Student: The target is large ribosomal subunit protein uL23, from the Parcubacteria group.

Target sequence: MISPVTTEKSERAQSVGKYTFLVSPDANKHQVARAVQDLYGVSPVAVRIMVRRGKSVRFGRVSGRRKSTKRAIVTLKAGDSISFLEG

Starting minibinder: DRILRRIIRALERAARRNGDVALFILATVLRQVARRPGDRRPLRQFLRMIENYLDRKIKRIKKRKKKRSDDDRKLIRMLDSLRRDLRELMREIA

Predicted starting complex, target first:
Amino acid sequence: MISPVTTEKSERAQSVGKYTFLVSPDANKHQVARAVQDLYGVSPVAVRIMVRRGKSVRFGRVSGRRKSTKRAIVTLKAGDSISFLEG
Amino acid sequence: DRILRRIIRALERAARRNGDVALFILATVLRQVARRPGDRRPLRQFLRMIENYLDRKIKRIKKRKKKRSDDDRKLIRMLDSLRRDLRELMREIA
Repeated sequence: MISPVTTEKSERAQSVGKYTFLVSPDANKHQVARAVQDLYGVSPVAVRIMVRRGKSVRFGRVSGRRKSTKRAIVTLKAGDSISFLEG
Repeated sequence: DRILRRIIRALERAARRNGDVALFILATVLRQVARRPGDRRPLRQFLRMIENYLDRKIKRIKKRKKKRSDDDRKLIRMLDSLRRDLRELMREIA
């Protein structure tokens, strides 16, 4: 189990204040930025939306109605951070 | 964990009903934090953050100048029920 994909390459990308969240399929980048401000008190400098296609599921005959998932990559200014762990 | 799943589903339902992206983000992150093995302090801290957000949201709805609709009243009760579930879960993991 390697929770950190924080090799030298990945770690540099994360150290620039980029955070990835799963968000509602209906969310747009402005709603995400507002939510981050409301929840964490920081203003993102950029929000990038990435849509990930839902996967087909099979149960014998199959009937895969898969919801797409949407991810938001939130970029914060240097000095700002989001912490789920205070401690 | 039955209480955790109930909370996540309720957050997502409330988010869809109100179009509240913050509630959906909270449910998504809760699912991720709850999967982490080991130390439960981050889970408890995150549950408290959710509770604080729900408190602020309920106050905001109650302070609106417009008459509350039946939908608003249902949302407030749903959020209150969520707060009770959050407190119960925090109690169980304390």

Tutor: All structures and binding changes here are computed predictions, not laboratory measurements.

Student: What consequence does Leu26→Ala in the binder have for binding?

Tutor: Predicted binding becomes much stronger. The starting design has no reliable docked arrangement, whereas this variant settles with Ala26, in its second helix, just grazing the target's Leu39. Leucine may be too bulky to let the surfaces meet. This becomes the running best.

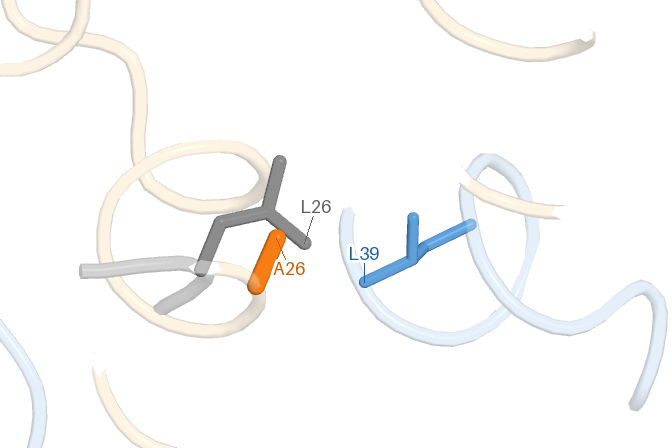
Leu26→Ala beside the target's Leu39, with the old side chain gray, the new one orange and target residues blue. Here and below, any dashes link polar atoms that lie close in one sampled model; the text follows the consensus of the predictions, so the two can differ.

Student: If Val21→Ser, Pro42→Gly and Phe46→Ala were made, would binding suffer?

Tutor: Yes, it is predicted to suffer. Val21 rests against the target's Ala27, Val32 and Ala35, while serine only skims that area. In the third helix, Gly42 loosens proline's contact with the target's Phe84, and Ala46 loses the target's Leu39 and Tyr40. All three remove nonpolar surface, so any could contribute.

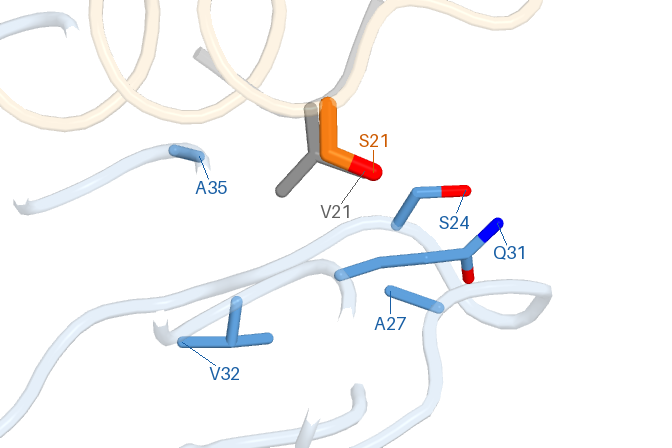
Val21→Ser near the target's Ala27, Gln31, Val32 and Ala35.

Student: Do Val21→Ile, Ala22→Glu and Val33→Ile leave binding unchanged?

Tutor: No, predicted binding falls sharply, and no dependable docking remains. In the running best, Val21 and Ala22 both meet the target's Ala35, and Val33 meets its Phe84. Crowding or a buried glutamate charge could be responsible, but the swaps cannot be separated.

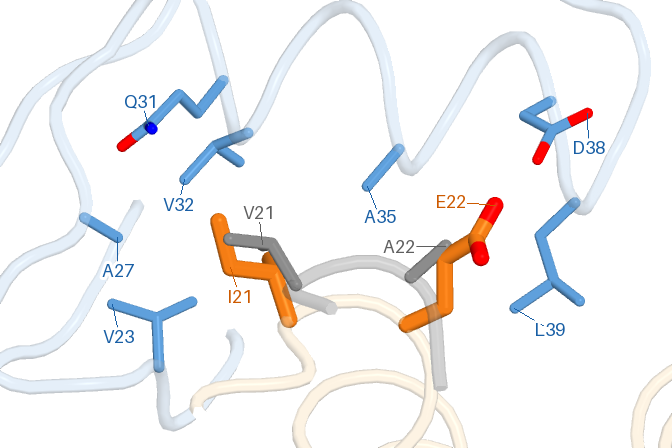
Val21→Ile and Ala22→Glu near the target's Val32, Ala35 and Leu39.

Student: What does Leu54→Val do to binding?

Tutor: Essentially nothing, in the prediction. Neither side chain at this third-helix position keeps contact with the target, and Leu54 stays.

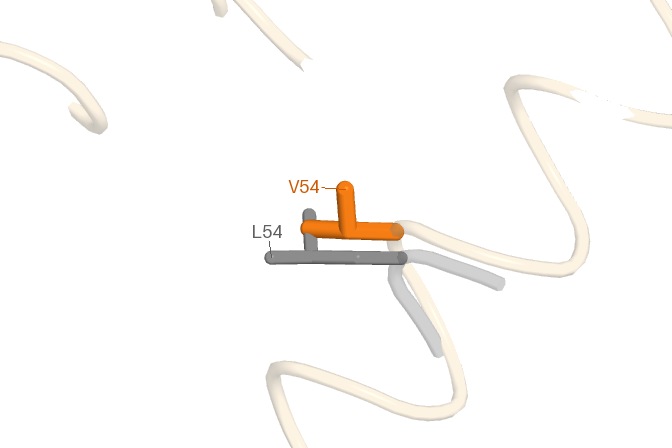
Leu54→Val, with no target residue near enough to show.

Student: Would binding suffer with Val33→Leu?

Tutor: No, it is expected to hold steady. Both side chains lie against the target's Phe84, so the extra carbon seems to add little. Val33 stays.

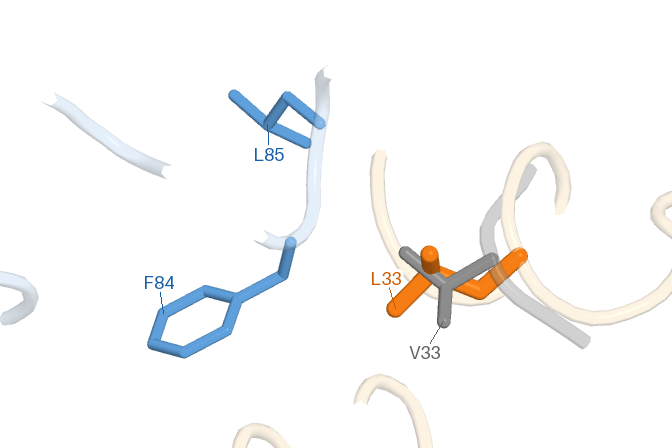
Val33→Leu beside the target's Phe84 and Leu85.

Student: Is binding unchanged by Phe24→Tyr, Ile25→Met and Val29→Thr?

Tutor: No, modelled binding goes up. On the second helix, Tyr24 keeps the target's Val23 and Ser24 but loses Leu22. Met25 meets the target's Phe21 and Val23, as isoleucine does. Thr29 touches the target's Phe21 and Leu85 more lightly than valine, and the binder's Val33 leaves the target's Phe84. These contacts don't explain the gain, but all three swaps enter the running best.

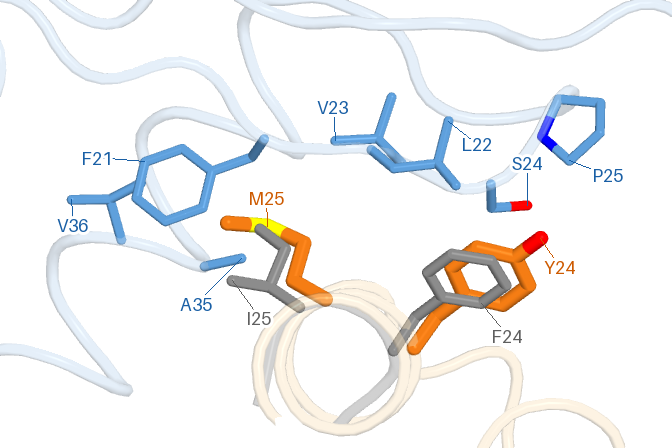
Ile25→Met and Phe24→Tyr near the target's Phe21, Leu22, Val23 and Ser24.

Student: What follows from Arg36→Leu, Tyr53→Asp and Arg56→Lys?

Tutor: Predicted binding becomes much weaker. Arg36, in a binder loop, hydrogen-bonds to the backbone of the target's Phe84 and Leu85, and Arg56 to that of its Asp38. Neither replacement holds any lasting contact. Position 53 also loses tyrosine's contact with the target's Asp38 and brings a like charge toward it. Losing the arginine anchors plausibly matters, though their share is unknown.

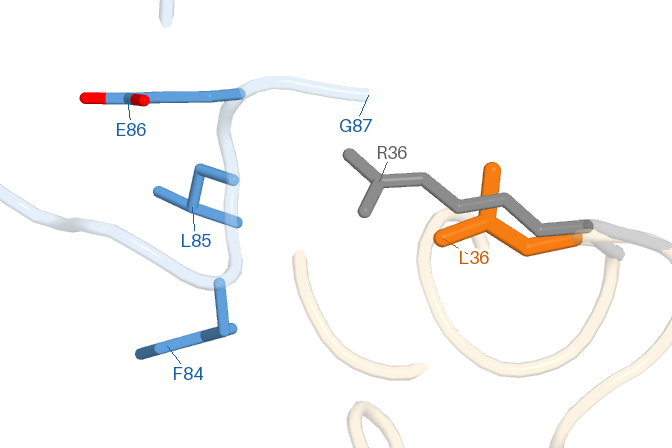
Arg36→Leu near the target's Phe84, Leu85, Glu86 and Gly87.

Student: If Met25→Leu were made, would binding suffer?

Tutor: Yes, the prediction is weaker binding. Leucine keeps the target's Phe21, loses Val23, and reaches Ala35, Val36, Leu39 and Tyr40. The binder's Thr29 even gains a hydrogen bond to that Tyr40. A wider spread of contacts need not mean a better fit: flexible, unbranched methionine may simply suit this hollow better.

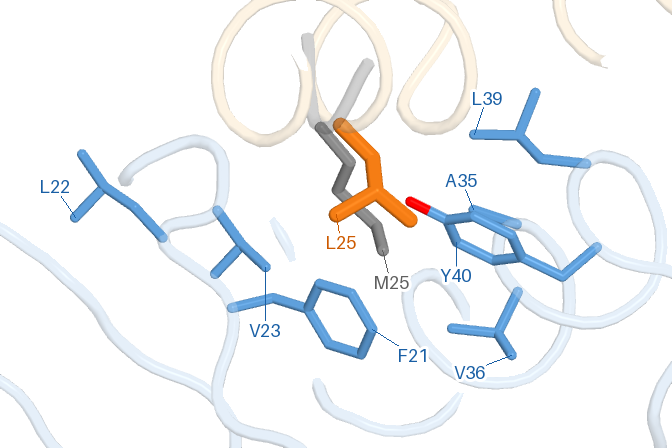
Met25→Leu among the target's Phe21, Val23, Ala35, Val36, Leu39 and Tyr40.

Student: Do Ala26→Val and Thr28→Ile leave binding as it is?

Tutor: No, computed binding goes down. Val26 presses more closely than alanine on the target's Leu39. Ile28 still touches the target's Leu22 but lacks the hydroxyl that threonine uses to hydrogen-bond to its backbone. The lost bond, renewed crowding at 26, or both could be the cause.

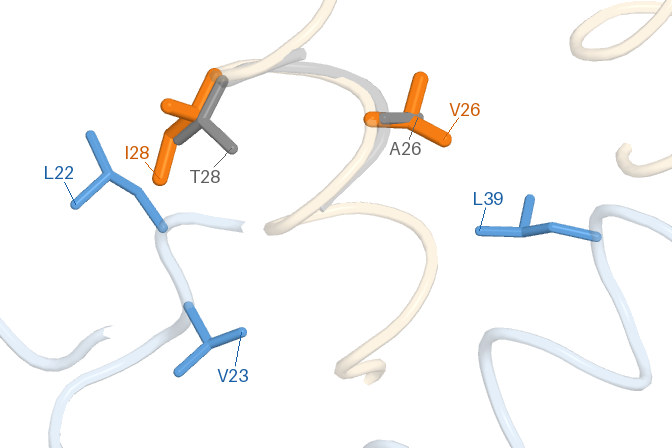
Thr28→Ile and Ala26→Val near the target's Leu22, Val23 and Leu39.

Student: What consequence do Tyr24→Leu, Pro42→Phe and Arg56→Leu have?

Tutor: Binding is predicted to become far weaker. Leu24 loses the target's Val23, and Leu56 touches the target's Asp38 without arginine's backbone hydrogen bond. The binder's Thr28 and Arg36 also lose their bonds to the target's Leu22 and Leu85, respectively. Phe42 adds contact with the target's Gly87, and the binder's Arg60 pairs with the target's Asp38 while nearing its like-charged Arg34. The new contacts apparently cannot offset the losses.

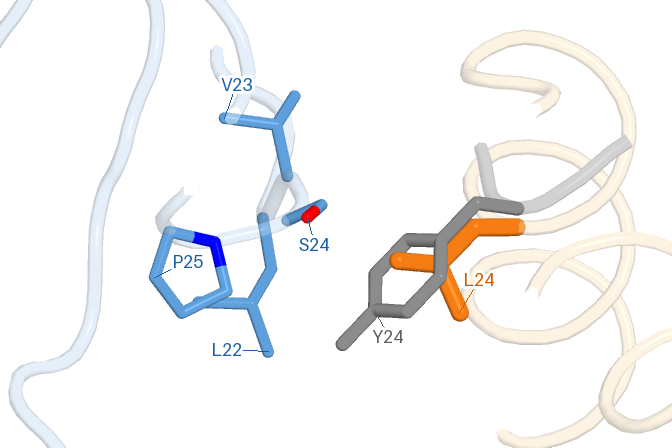
Tyr24→Leu beside the target's Val23 and Ser24.

Student: Would Val21→Leu with Thr28→Val hurt binding?

Tutor: Yes, severely, according to the prediction. Leu21 keeps valine's partners on the target, Ala27, Gln31 and Ala35, and adds Val32. Val28 resembles threonine in shape but cannot hydrogen-bond to the target's Leu22 backbone. That bond again disappears in a weaker variant, suggesting it matters, although leucine's bulk may contribute.

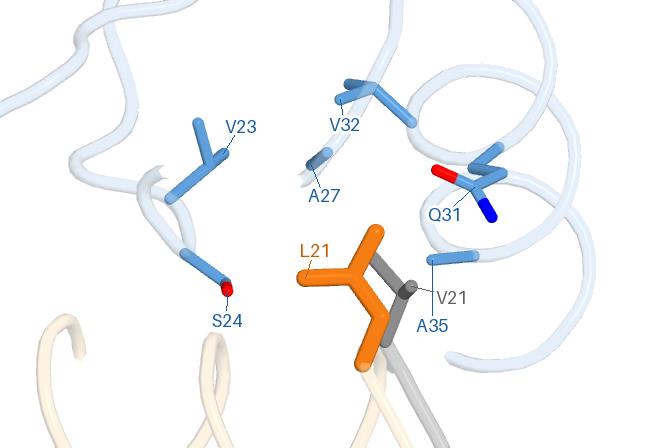
Val21→Leu near the target's Ala27, Gln31, Val32 and Ala35.

Student: Does binding stay the same with Met25→Gln, Phe46→Tyr and Tyr53→Glu?

Tutor: No, predicted binding drops steeply, leaving no trustworthy docked structure. The original residues cover largely nonpolar parts of the target: Met25 on Phe21 and Val23, Phe46 on Tyr40 and Phe84, and Tyr53 on Leu39 and the acidic Asp38. Each replacement is more polar and probably costlier to bury, and glutamate may repel that aspartate.

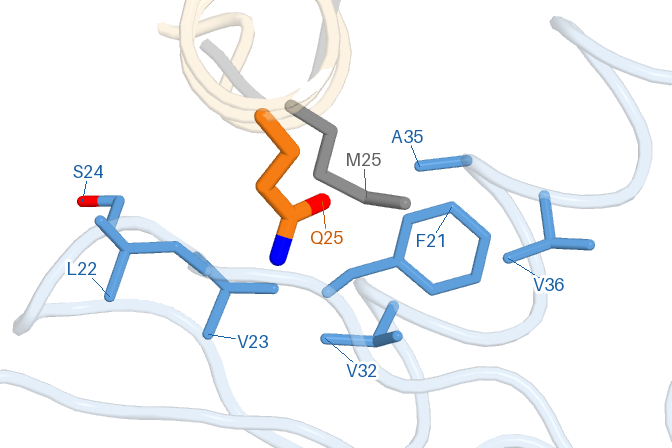
Met25→Gln, laid onto the earlier design's pose, near the target's Phe21, Val23 and Val36.

Student: What effect does Leu82→Ile have?

Tutor: Predicted binding is about the same. This fourth-helix position makes no sustained target contact with either residue, and Leu82 stays.

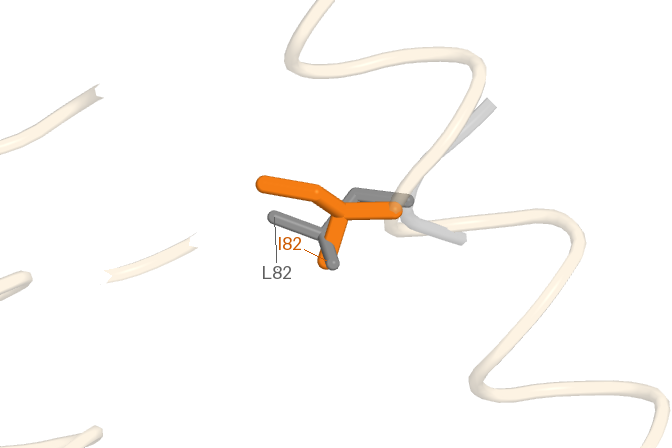
Leu82→Ile, with no target residue close enough to draw.

Student: If Phe46→Met and Met49→Val were made, would binding suffer?

Tutor: No, it is predicted to improve. Both third-helix positions keep the target's Tyr40 and Phe84, and Val49 adds Leu39. On the second helix, Ala22 gains the target's Leu39 and Met25 gains its Ala35 and Val36, though Val21 loses Ala35. Together, the smaller, still hydrophobic side chains may let both helices settle more snugly. The pair joins the running best.

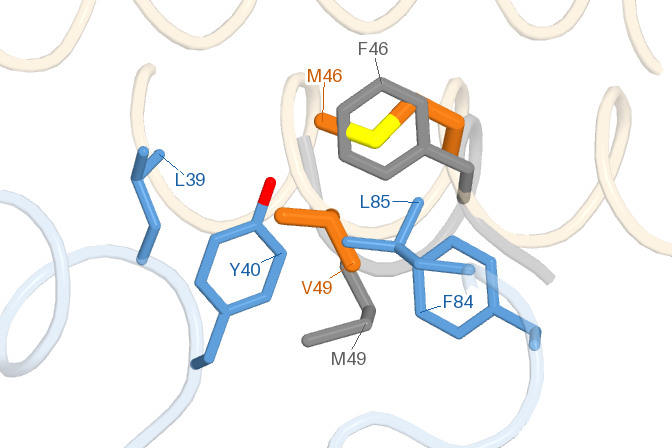
Met49→Val and Phe46→Met near the target's Leu39, Tyr40 and Phe84.

Student: Do Arg35→Gln, Gln45→Met and Asn52→Arg leave binding unchanged?

Tutor: Yes, roughly unchanged in the prediction. Binder positions 35 and 52 have no persistent target partner before or after, and 45 lies against the target's Phe84 either way. None is kept.

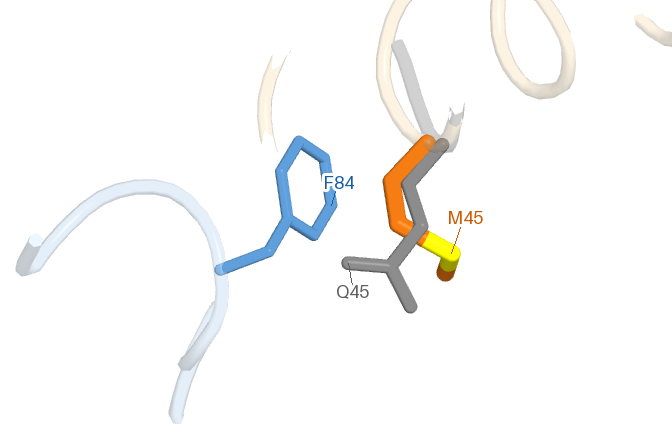
Gln45→Met beside the target's Phe84.

Student: What consequence does Arg64→Gln have?

Tutor: None to speak of for predicted binding. Neither residue at this third-helix position steadily engages the target, so the charge seems dispensable. The running best stands.

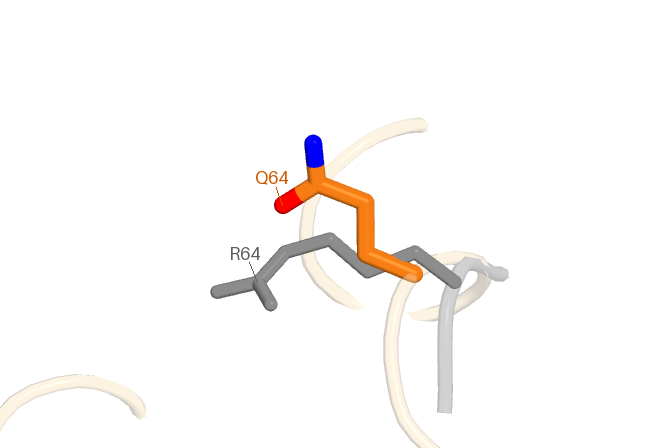
Arg64→Gln, with no target residue within drawing range.

Student: Would Gln45→Met on its own harm binding?

Tutor: No, modelled binding holds steady. Both side chains touch the target's Phe84, so extra hydrophobicity here appears to earn nothing. Gln45 stays.

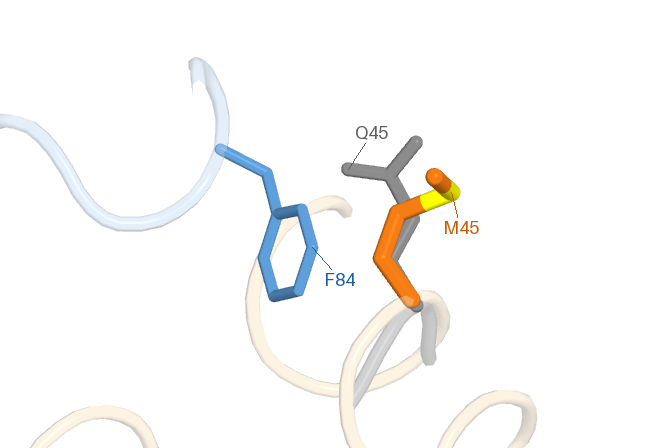
Gln45→Met next to the target's Phe84.

Student: Does Arg41→Gln leave binding unchanged?

Tutor: Yes, predicted binding is much the same. Neither residue, early in the third helix, maintains contact with the target, and Arg41 stays.

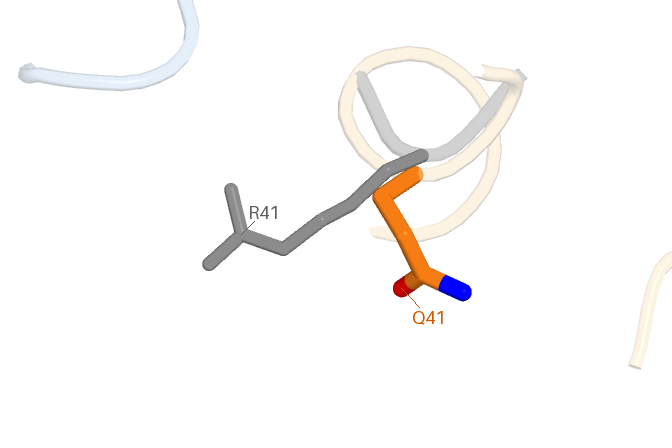
Arg41→Gln, with no target residue close enough to appear.

Student: Which design is best overall?

Tutor: The one carrying Phe24→Tyr, Ile25→Met, Leu26→Ala, Val29→Thr, Phe46→Met and Met49→Val. It has a confidently modelled interface and far stronger predicted binding than the start.

Final sequence: DRILRRIIRALERAARRNGDVALYMAATTLRQVARRPGDRRPLRQMLRVIENYLDRKIKRIKKRKKKRSDDDRKLIRMLDSLRRDLRELMREIA

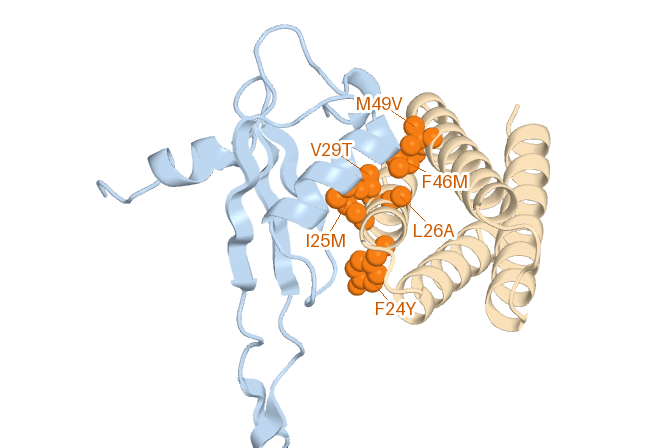
The final complex, with the target pale blue, the binder pale orange and side chains differing from the start as orange spheres.

Student: What does this target want from a binder?

Tutor: The predictions favor modestly sized nonpolar side chains on the second and third helices. The clearest preferences are small Ala26 against the target's Leu39, and Met25 rather than leucine among its Phe21, Val23, Ala35 and Val36. Met46 and Val49 work as a pair over the target's Tyr40 and Phe84. The binder's Val21, Ala22, Tyr24, Thr29 and Tyr53 extend the contact surface.

They also favor hydrogen-bond donors that reach the target's backbone: Thr28 to Leu22, Arg36 to Phe84 and Leu85, and Arg56 to Asp38. They disfavor bulk at 21 and 26, added polarity at 22, 25 and 46, acids at 53, and losing those donors, though most of this evidence comes from combined swaps. The changes tried at binder positions 35, 41, 45, 52, 54, 64 and 82 make little predicted difference.